# Mutating a nanobody against KhpA

The target is the RNA-binding protein KhpA from Bacteria candidate phyla.

Target sequence: MKSFLEHLIKQLVNNPDEVVIDELREESGNFLYTITVSPQDMGIVIGKDGNTINSIRNLAKAKAIKDNVRIGIQLNEVYDNN

Starting nanobody, numbered sequentially along the chain: QVQLAESGGGLVQAGGSLRLSCAASGRTESLLYMGWFRQAPGKERDFVAGIISYDGKTYYADSVKGRFTITRDNYKNTLYLQMDSLKPEDTAVYYCKGIVSERPGNYLTDVWGQGTLVTVSS

Computed backbone of the complex, before any changes:
């Protein structure tokens, strides 16, 4: 899952070297994946209508069903640098 | 948690103007995106306009470009849609959408308002 998200998001963004996927196993048994991208790439990942991030989530959920795991997707908040 | 409440809908003549508001309440710092969508009777919900919270970048559906303007007031946490040169085709229920990423153990979720009706008469 982690490498799948990494590969997918690196193909979408202008700053692929800034892409970080963090995996956390929650106490519920779910895996939480936190996506971090360059601040300048937030609009690309979200999409004009919010459908790009929803498509990423839907692809990840389809893979999770195939792999018989439960997942959550989180997009890390990024503020402009100092 | 974030709640969205639309207002400003009504009846307007073709060529007229209307301003919609979407008041955001709760943990509004977790809003990554806000946007307007509309649904005419018997049709799917269509994208109208959106704004990215980080940089304020705006997007418009082709059908509304040059007529509609999306803005956000960061003091009031309120999203606006200024609708000018209205056409009967703009008649729909207008919905406010938010995309939220809350910090502790939170999943990315969609939040929707209840909608506000805009009727444009010929």
């Amino acid at each position: 899952m982690k490498s799948f998200l990494e590969h997918l998001i690196k193909q979408l963004v202008n700053n692929p070297d800034e892409v970080v996927i963090d995996e956390l196993r929650e106490e519920s048994g779910n895996f939480l994946y936190t996506i971090t991208v360059s601040p300048q790439d937030m609009g690309i990942v979200i999409g004009k209508d919010g459908n790009t991030i929803n498509s990423i989530r839907n692809l990840a959920k389809a893979k999770a069903i195939k792999d018989n795991v439960r997942i959550g997707i989180q997009l890390n908040e990024v503020y402009d640098n100092n | 948690q974030v709640q969205l409440a639309e207002s400003g809908g009504g009846l307007v003549q073709a060529g007229g103007s209307l301003r919609l508001s979407c008041a955001a309440s709760g943990r509004t710092e977790s809003l990554l995106y806000m946007g307007w969508f509309r649904q005419a009777p018997g049709k799917e919900r269509d994208f109208v306009a959106g704004i990215i919270s980080y940089d304020g970048k705006t997007y418009y559906a082709d059908s509304v470009k040059g007529r509609f303007t999306i803005t956000r007031d960061n003091y009031k946490n309120t999203l606006y849609l200024q609708m000018d040169s209205l056409k009967p085709e703009d008649t729909a229920v207008y919905y406010c959408k938010g995309i939220v990423s809350e910090r502790p153990g939170n999943y990315l979720t969609d939040v929707w308002g209840q909608g506000t009706l805009v009727t444009v008469s010929s």

However plausible, these structures and binding effects are computed predictions, not measurements.

## Trial 1: p.Lys97Ser

Problem: The starting binder has no reliable pose, so its CDR3 Lys97 has no known partners. Is this mutation likely to make it stickier toward the target?

Solution: No, likely less sticky. The pose stays uncertain, and the start remains the running best.

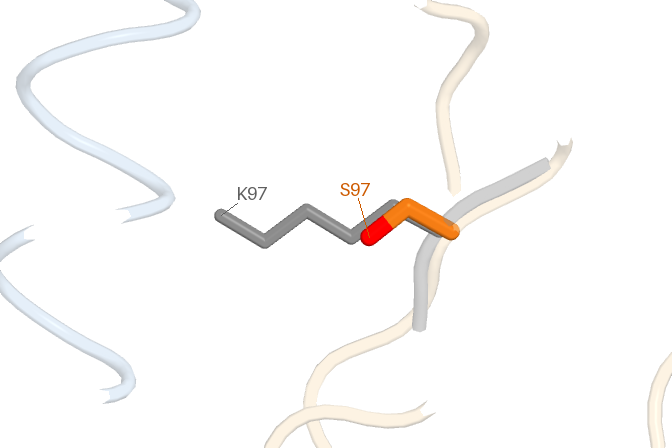
p.Lys97Ser is overlaid with the old side chain gray and the new orange; target residues, blue elsewhere, are too distant to draw. In every panel, a dashed line is a polar contact in that particular model; the discussion ignores those that don't recur across predictions.

## Trial 2: p.Tyr107Thr

Problem: The contacts of CDR3 Tyr107 are also unknown. How does replacing its ring affect binding strength?

Solution: Predicted strength is about the same. No trustworthy pose emerges, and Tyr107 stays.

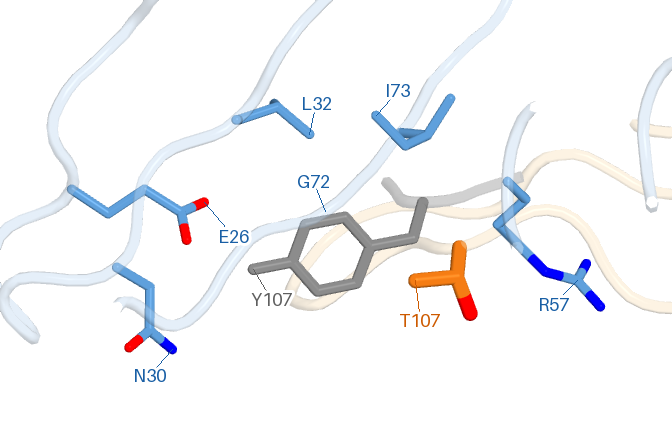
p.Tyr107Thr is shown near target Glu26, Asn30 and Leu32.

## Trial 3: p.Tyr33Phe

Problem: CDR1 Tyr33, with no established partners, loses its hydroxyl. Does this give better affinity than the running best has?

Solution: No, predicted affinity is poorer. No dependable contacts explain why, and Tyr33 stays.

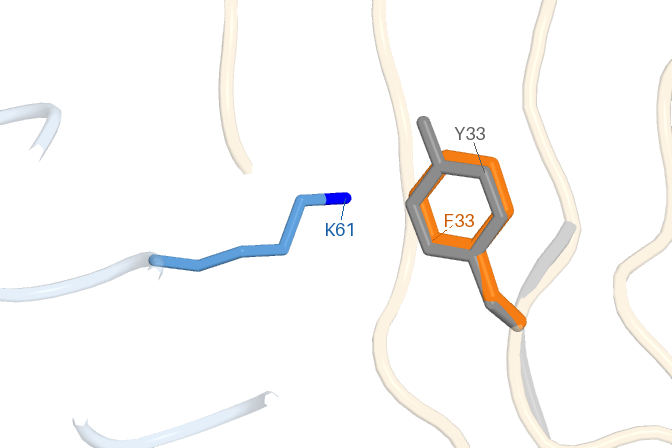
p.Tyr33Phe is overlaid near target Lys61.

## Trial 4: p.Ile99Phe/p.Glu102Gln/p.Arg103Ala/p.Asn106Ser

Problem: These CDR3 residues have no assigned contacts. Does adding a ring and removing charges bring about stronger binding?

Solution: No, modelled binding weakens. The pose remains unresolved, and the set is dropped.

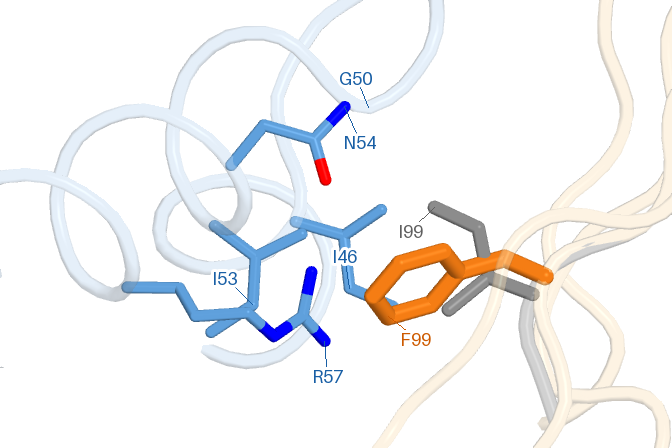
p.Ile99Phe is shown near target Ile46, Gly50 and Ile53.

## Trial 5: p.Leu32Val/p.Ser101Gly/p.Tyr107Ala/p.Asp110Lys

Problem: Side chains shrink in CDR1 and CDR3, and a charge reverses, all at sites without known partners. Is the binder likely to be stickier?

Solution: No, likely less sticky. Again no reliable pose offers a reason, and the start stands.

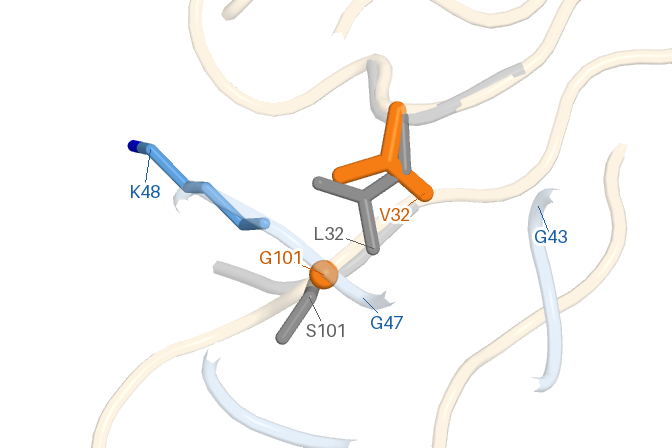
p.Leu32Val/p.Ser101Gly is overlaid near target Gly43, Gly47 and Lys48.

## Trial 6: p.Tyr54Ala

Problem: CDR2 Tyr54 has no defined contacts. What impact does trimming it to a methyl group have on binding strength?

Solution: Predicted strength increases greatly, making this the running best. A credible pose appears, with Ala54 against target Pro39, Met42 and Val78 and its backbone hydrogen-bonded to that of target Asp80. Tyrosine was probably too bulky for this close approach.

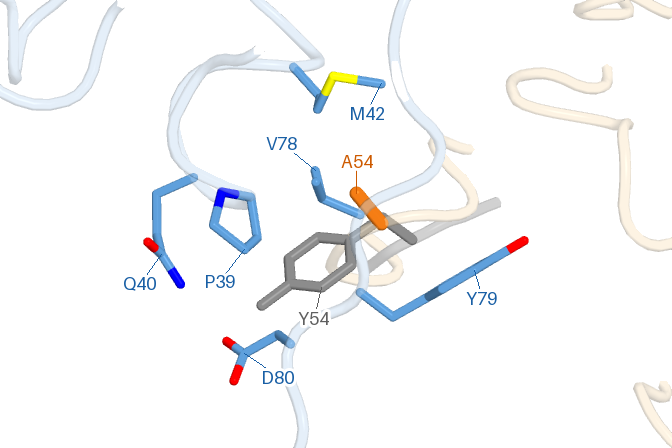
p.Tyr54Ala is shown with target Pro39, Met42, Val78 and Asp80.

## Trial 7: p.Ser30Val/p.Tyr59Leu/p.Lys97Asn

Problem: CDR1 Ser30 grazes target Glu77, CDR2 Tyr59 rests on target Lys48, and Lys97 hydrogen-bonds to the target Asp49 backbone. Do these mutations improve affinity?

Solution: No, predicted affinity is far poorer, and they are dropped. The pose becomes unreliable, perhaps through losing lysine's reach or tyrosine's flat face.

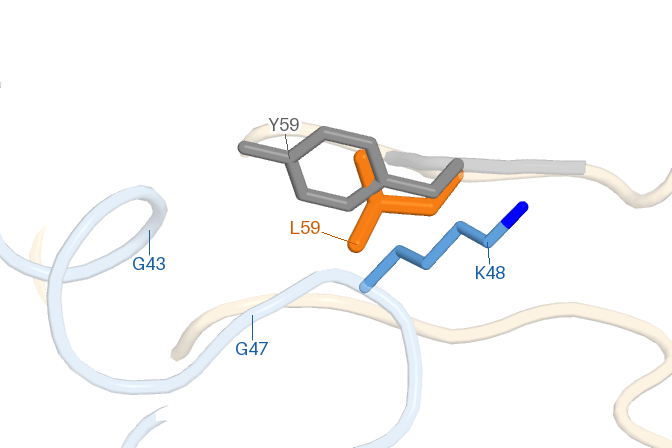
p.Tyr59Leu is overlaid near target Gly43, Gly47 and Lys48.

## Trial 8: p.Ser53Leu/p.Ala54Ile/p.Leu108Ile

Problem: CDR2 Ser53 brushes target Tyr79, and Ala54 meets target Pro39, Met42, Val78 and Asp80. CDR3 Leu108 lies against target Ile53, Arg57, Gln74 and Leu75. Does stronger binding result?

Solution: No, modelled binding weakens sharply, and the set is discarded. Leu53 finds no stable partner, while Ile108 keeps most contacts. Ile54 loses target Pro39 and Asp80, suggesting crowding.

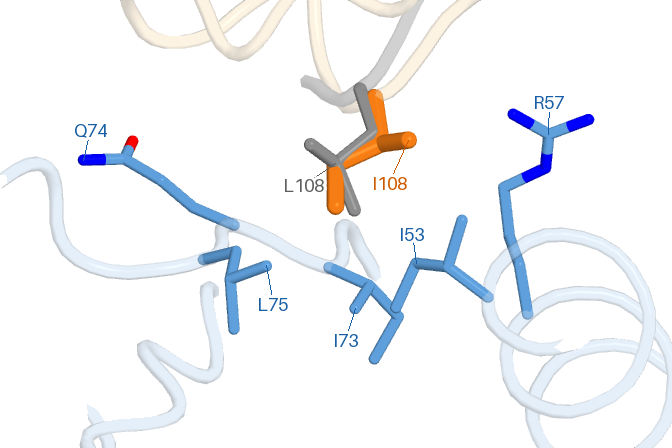
p.Leu108Ile is shown with target Ile53, Arg57 and Leu75.

## Trial 9: p.Glu29Asp/p.Ser101Asn/p.Asn106Met

Problem: The CDR1 Glu29 backbone hydrogen-bonds to target Tyr79. In CDR3, Ser101 bonds to the target Leu75 backbone, and Asn106 has no lasting contact. Is this variant likely to be stickier?

Solution: Yes, likely stickier, and it becomes the running best. Both bonds survive, Asn101 adds packing on target Gln74, and Met106 grazes target Ile73 and Gln74. Fuller coverage of this strand may outweigh binder Ile99 loosening from target Gly50.

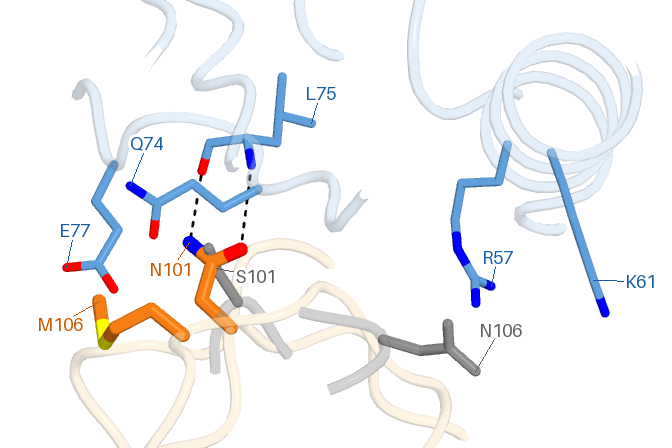
p.Ser101Asn/p.Asn106Met is shown with target Gln74, Leu75 and Glu77.

## Trial 10: p.Lys57Arg

Problem: Binder Lys57, in CDR2, makes no persistent target contact. How does arginine affect binding strength?

Solution: Predicted strength is essentially unaffected, so lysine stays. Arginine keeps the charge and also finds no partner, which probably explains the tie.

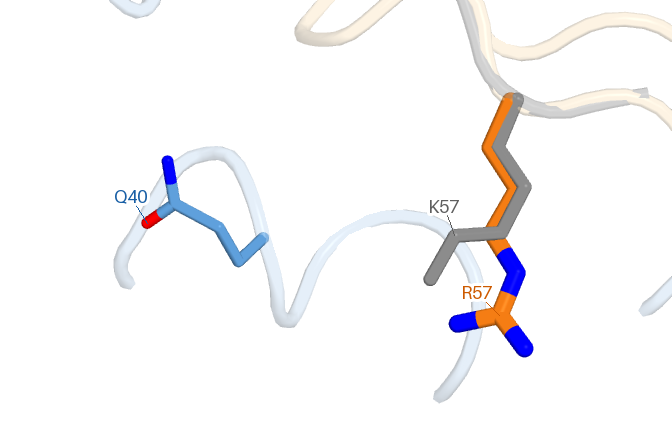
p.Lys57Arg is shown near target Gln40.

## Trial 11: p.Tyr33Trp/p.Gly50Val/p.Tyr59Phe/p.Ile99Thr

Problem: Tyr33 packs against target Ile46, Lys48 and Asp49 and hydrogen-bonds to the Lys48 backbone. CDR2 Gly50 and Tyr59 also meet target Lys48, while Ile99 skims target Ile46, Gly50 and Ile53. Does this set give better affinity?

Solution: No, predicted affinity is much poorer, and it is dropped. No dependable pose remains; tryptophan and valine may overfill the space around this target loop.

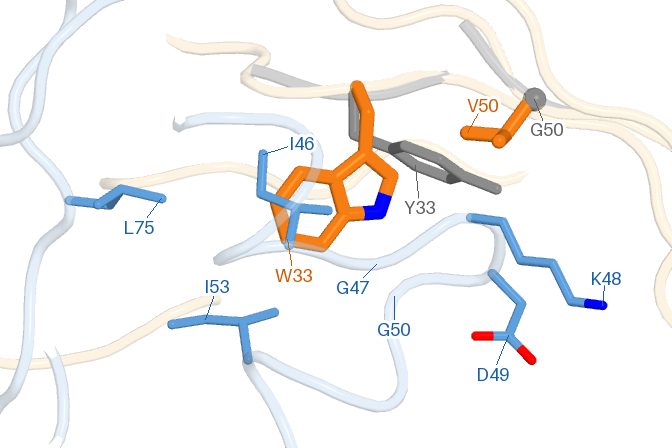
p.Tyr33Trp/p.Gly50Val is overlaid near target Ile46, Lys48 and Asp49.

## Trial 12: p.Ala54Ser/p.Asn101Ile/p.Gly105Thr

Problem: Ala54 meets target Pro39, Met42 and Asp80, and Asn101 engages target Gln74 and Leu75. CDR3 Gly105 brushes target Glu26 and Leu32. Do these mutations strengthen binding?

Solution: No, computed binding weakens greatly, and none is kept. The pose turns uncertain. Isoleucine cannot supply asparagine's side-chain hydrogen bond, and serine may suit its nonpolar neighbours poorly.

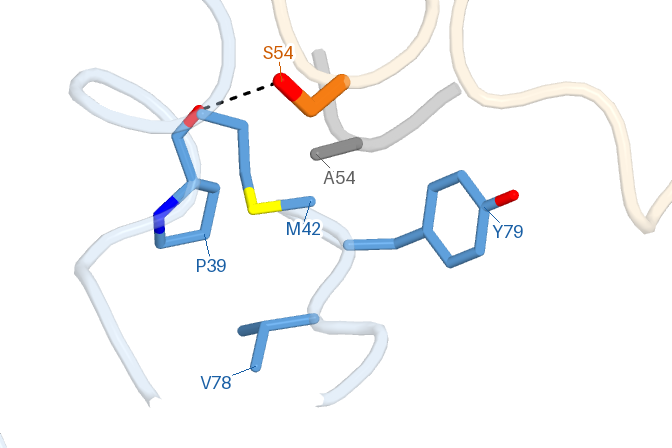
p.Ala54Ser is shown with target Pro39, Met42 and Val78.

## Trial 13: p.Ser30Arg/p.Ala54Tyr/p.Lys97His

Problem: Ser30 grazes target Glu77, Ala54 sits on target Pro39 and Met42, and Lys97 bonds to target Asp49. Is this combination likely to be stickier?

Solution: No, likely far less sticky, and it is discarded. As in earlier Tyr54 designs, no reliable pose forms, making the restored ring a suspect.

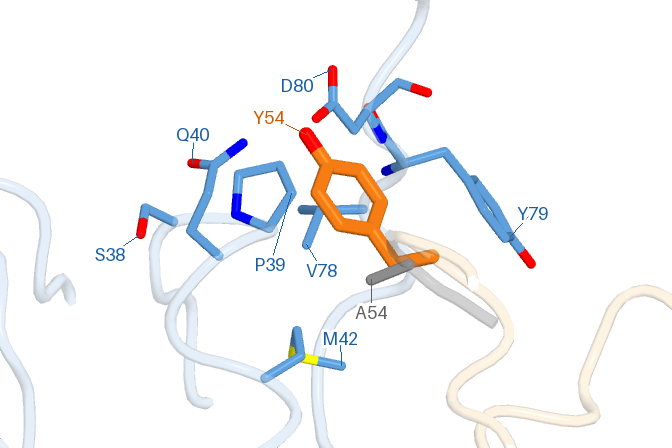
p.Ala54Tyr is overlaid near target Pro39, Met42 and Asp80.

## Trial 14: p.Asp29Ser/p.Lys57Arg/p.Val100Tyr/p.Gly105Thr

Problem: The Asp29 backbone bonds to target Tyr79, and Gly105 skims target Glu26 and Leu32. Lys57 and CDR3 Val100 lack stable partners. What is the impact on binding strength?

Solution: Predicted strength increases, giving a new running best. Ser29 keeps the bond, binder Arg57 brushes target Gln40, Thr105 grazes target Glu26, and Tyr100 stays free. Binder Met106 settles onto target Gln74, but these small shifts do not clearly explain the gain.

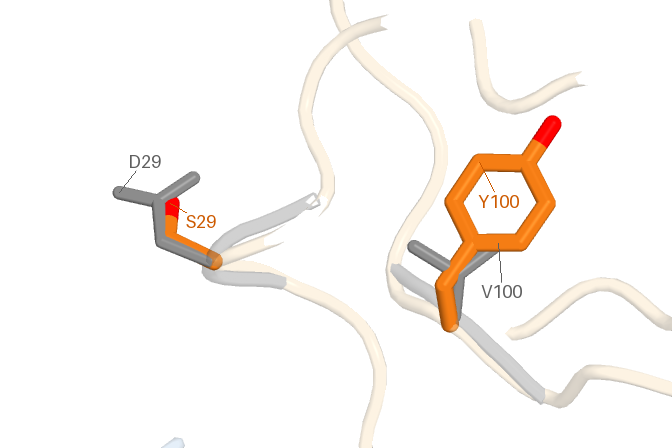
p.Asp29Ser/p.Val100Tyr is shown, with no target residue close enough to draw.

## Trial 15: p.Ser30Leu/p.Ser53Ala/p.Thr105Ile/p.Asp110Trp

Problem: Ser30, Ser53 and Thr105 lightly touch target Glu77, Tyr79 and Glu26, respectively. CDR3 Asp110 forms a salt bridge with target Arg57. Does this variant have better affinity?

Solution: No, predicted affinity is far poorer, and it is dropped. Trp110 lies against target Asn54 and Arg57, but packing probably cannot replace the charge pair. Bonds to target Tyr79 and Asp80 also vanish.

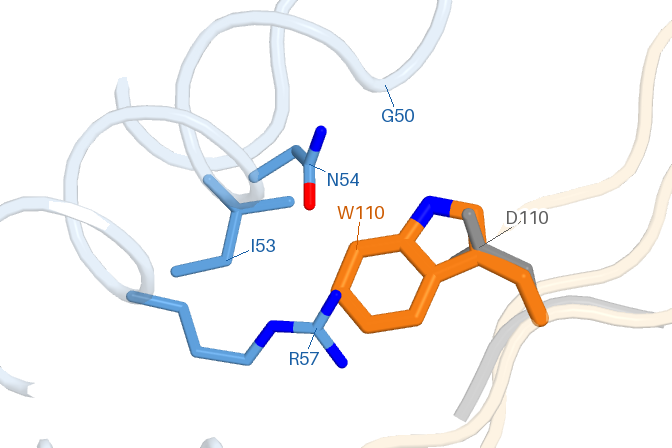
p.Asp110Trp is shown with target Asn54 and Arg57.

## Trial 16: p.Arg103Lys/p.Tyr107Asn/p.Leu108Trp

Problem: Arg103 grazes target Glu77. Tyr107 hydrogen-bonds to target Glu26 and Asn30 and covers target Leu32 and Gly72. Leu108 packs on target Ile53, Arg57 and Leu75, pairing backbones with Ile73. Does stronger binding result?

Solution: No, modelled binding weakens sharply, and the running best stands. Lys103 and Asn107 make only glancing contacts. Trp108 packs more widely but loses the backbone pairing, and bonds to target Tyr79 and Asp80 disappear, suggesting a shifted fit.

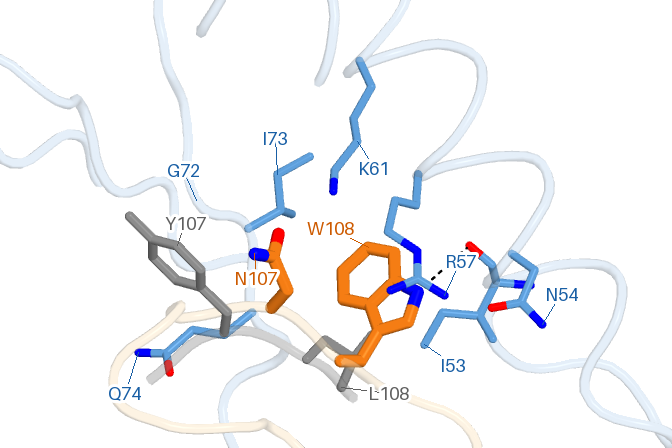
p.Tyr107Asn/p.Leu108Trp is shown with target Ile53, Arg57 and Ile73.

## Trial 17: p.Leu31Val/p.Lys97Arg/p.Arg103Gln

Problem: CDR1 Leu31 brushes target Tyr79, Lys97 bonds to the target Asp49 backbone, and Arg103 skims target Glu77. Is this variant likely to be stickier?

Solution: No, likely much less sticky, and it is discarded. Arg97 keeps the bond, Val31 stays peripheral, and Gln103 disengages. Binder Ser29 releases target Tyr79 while Ser30 gains bonds to target Glu77, so contacts leave the large drop unexplained.

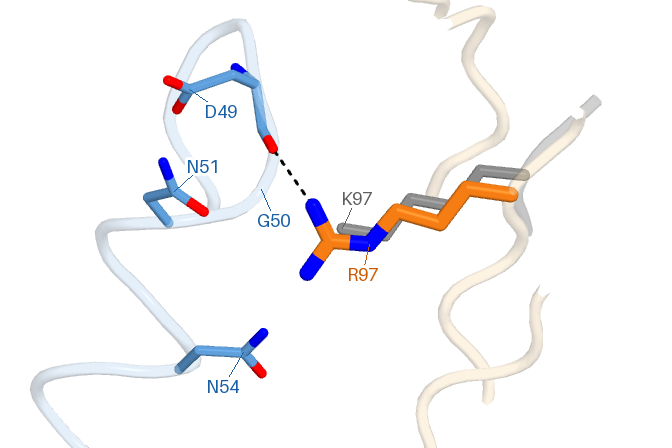
p.Lys97Arg is shown with target Asp49 and Gly50.

## Trial 18: p.Ser30Tyr/p.Ser53Thr/p.Tyr107Ser/p.Leu108Tyr

Problem: Ser30 and Ser53 graze target Glu77 and Tyr79. Tyr107 bonds to target Glu26 and Asn30, and Leu108 rests on target Ile53, Arg57 and Leu75. How does binding strength change?

Solution: Predicted strength decreases greatly, and the set is dropped. Tyr108 keeps backbone pairing with target Ile73, but Ser107 loses tyrosine's bonds and packing, probably for lack of reach. Bonds to target Tyr79 and Asp80 again disappear.

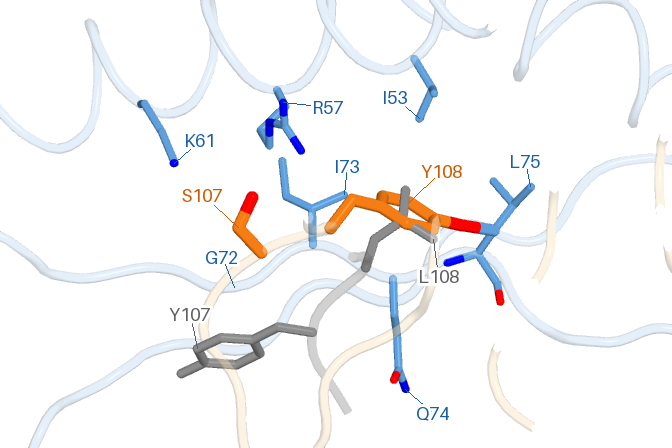
p.Tyr107Ser/p.Leu108Tyr is shown with target Ile53, Arg57 and Ile73.

## The overall best design

Trial 14 gives the best design, predicted to bind far better than the start through a confidently modelled interface. It carries p.Glu29Ser/p.Tyr54Ala/p.Lys57Arg/p.Val100Tyr/p.Ser101Asn/p.Gly105Thr/p.Asn106Met.

Final sequence: QVQLAESGGGLVQAGGSLRLSCAASGRTSSLLYMGWFRQAPGKERDFVAGIISADGRTYYADSVKGRFTITRDNYKNTLYLQMDSLKPEDTAVYYCKGIYNERPTMYLTDVWGQGTLVTVSS

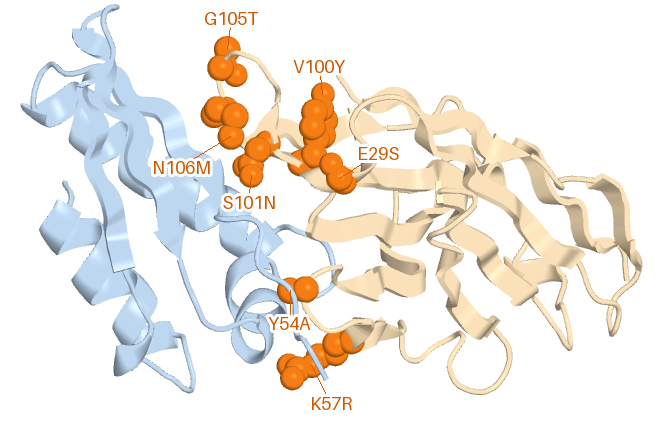
The final complex shows the target pale blue, the binder pale orange and changed side chains as orange spheres.

## What KhpA wants from a binder

The predictions favor a small, nonpolar residue at binder position 54, against target Pro39 and Met42, with its backbone free to reach target Asp80. Alanine here is the only gain traced to a single mutation; other preferences are less certain.

Around target Lys48 and Asp49, they favor aromatic packing from binder Tyr33, Tyr59 and framework Phe37 and Phe47, plus a long hydrogen-bond donor, Lys97. Binder Leu32 and Ile52 add nonpolar packing.

In CDR3, they favor polar Asn101 and flexible Met106 beside target Gln74, Tyr107 reaching target Glu26 and Asn30, medium-sized Leu108 against target Ile53 and Leu75, and acidic Asp110 opposite target Arg57.

They argue against bulk at binder positions 54 and 108, shortening Lys97 or Tyr107, and sacrificing the salt bridge or the backbone bonds to target Tyr79 and Asp80 for extra packing.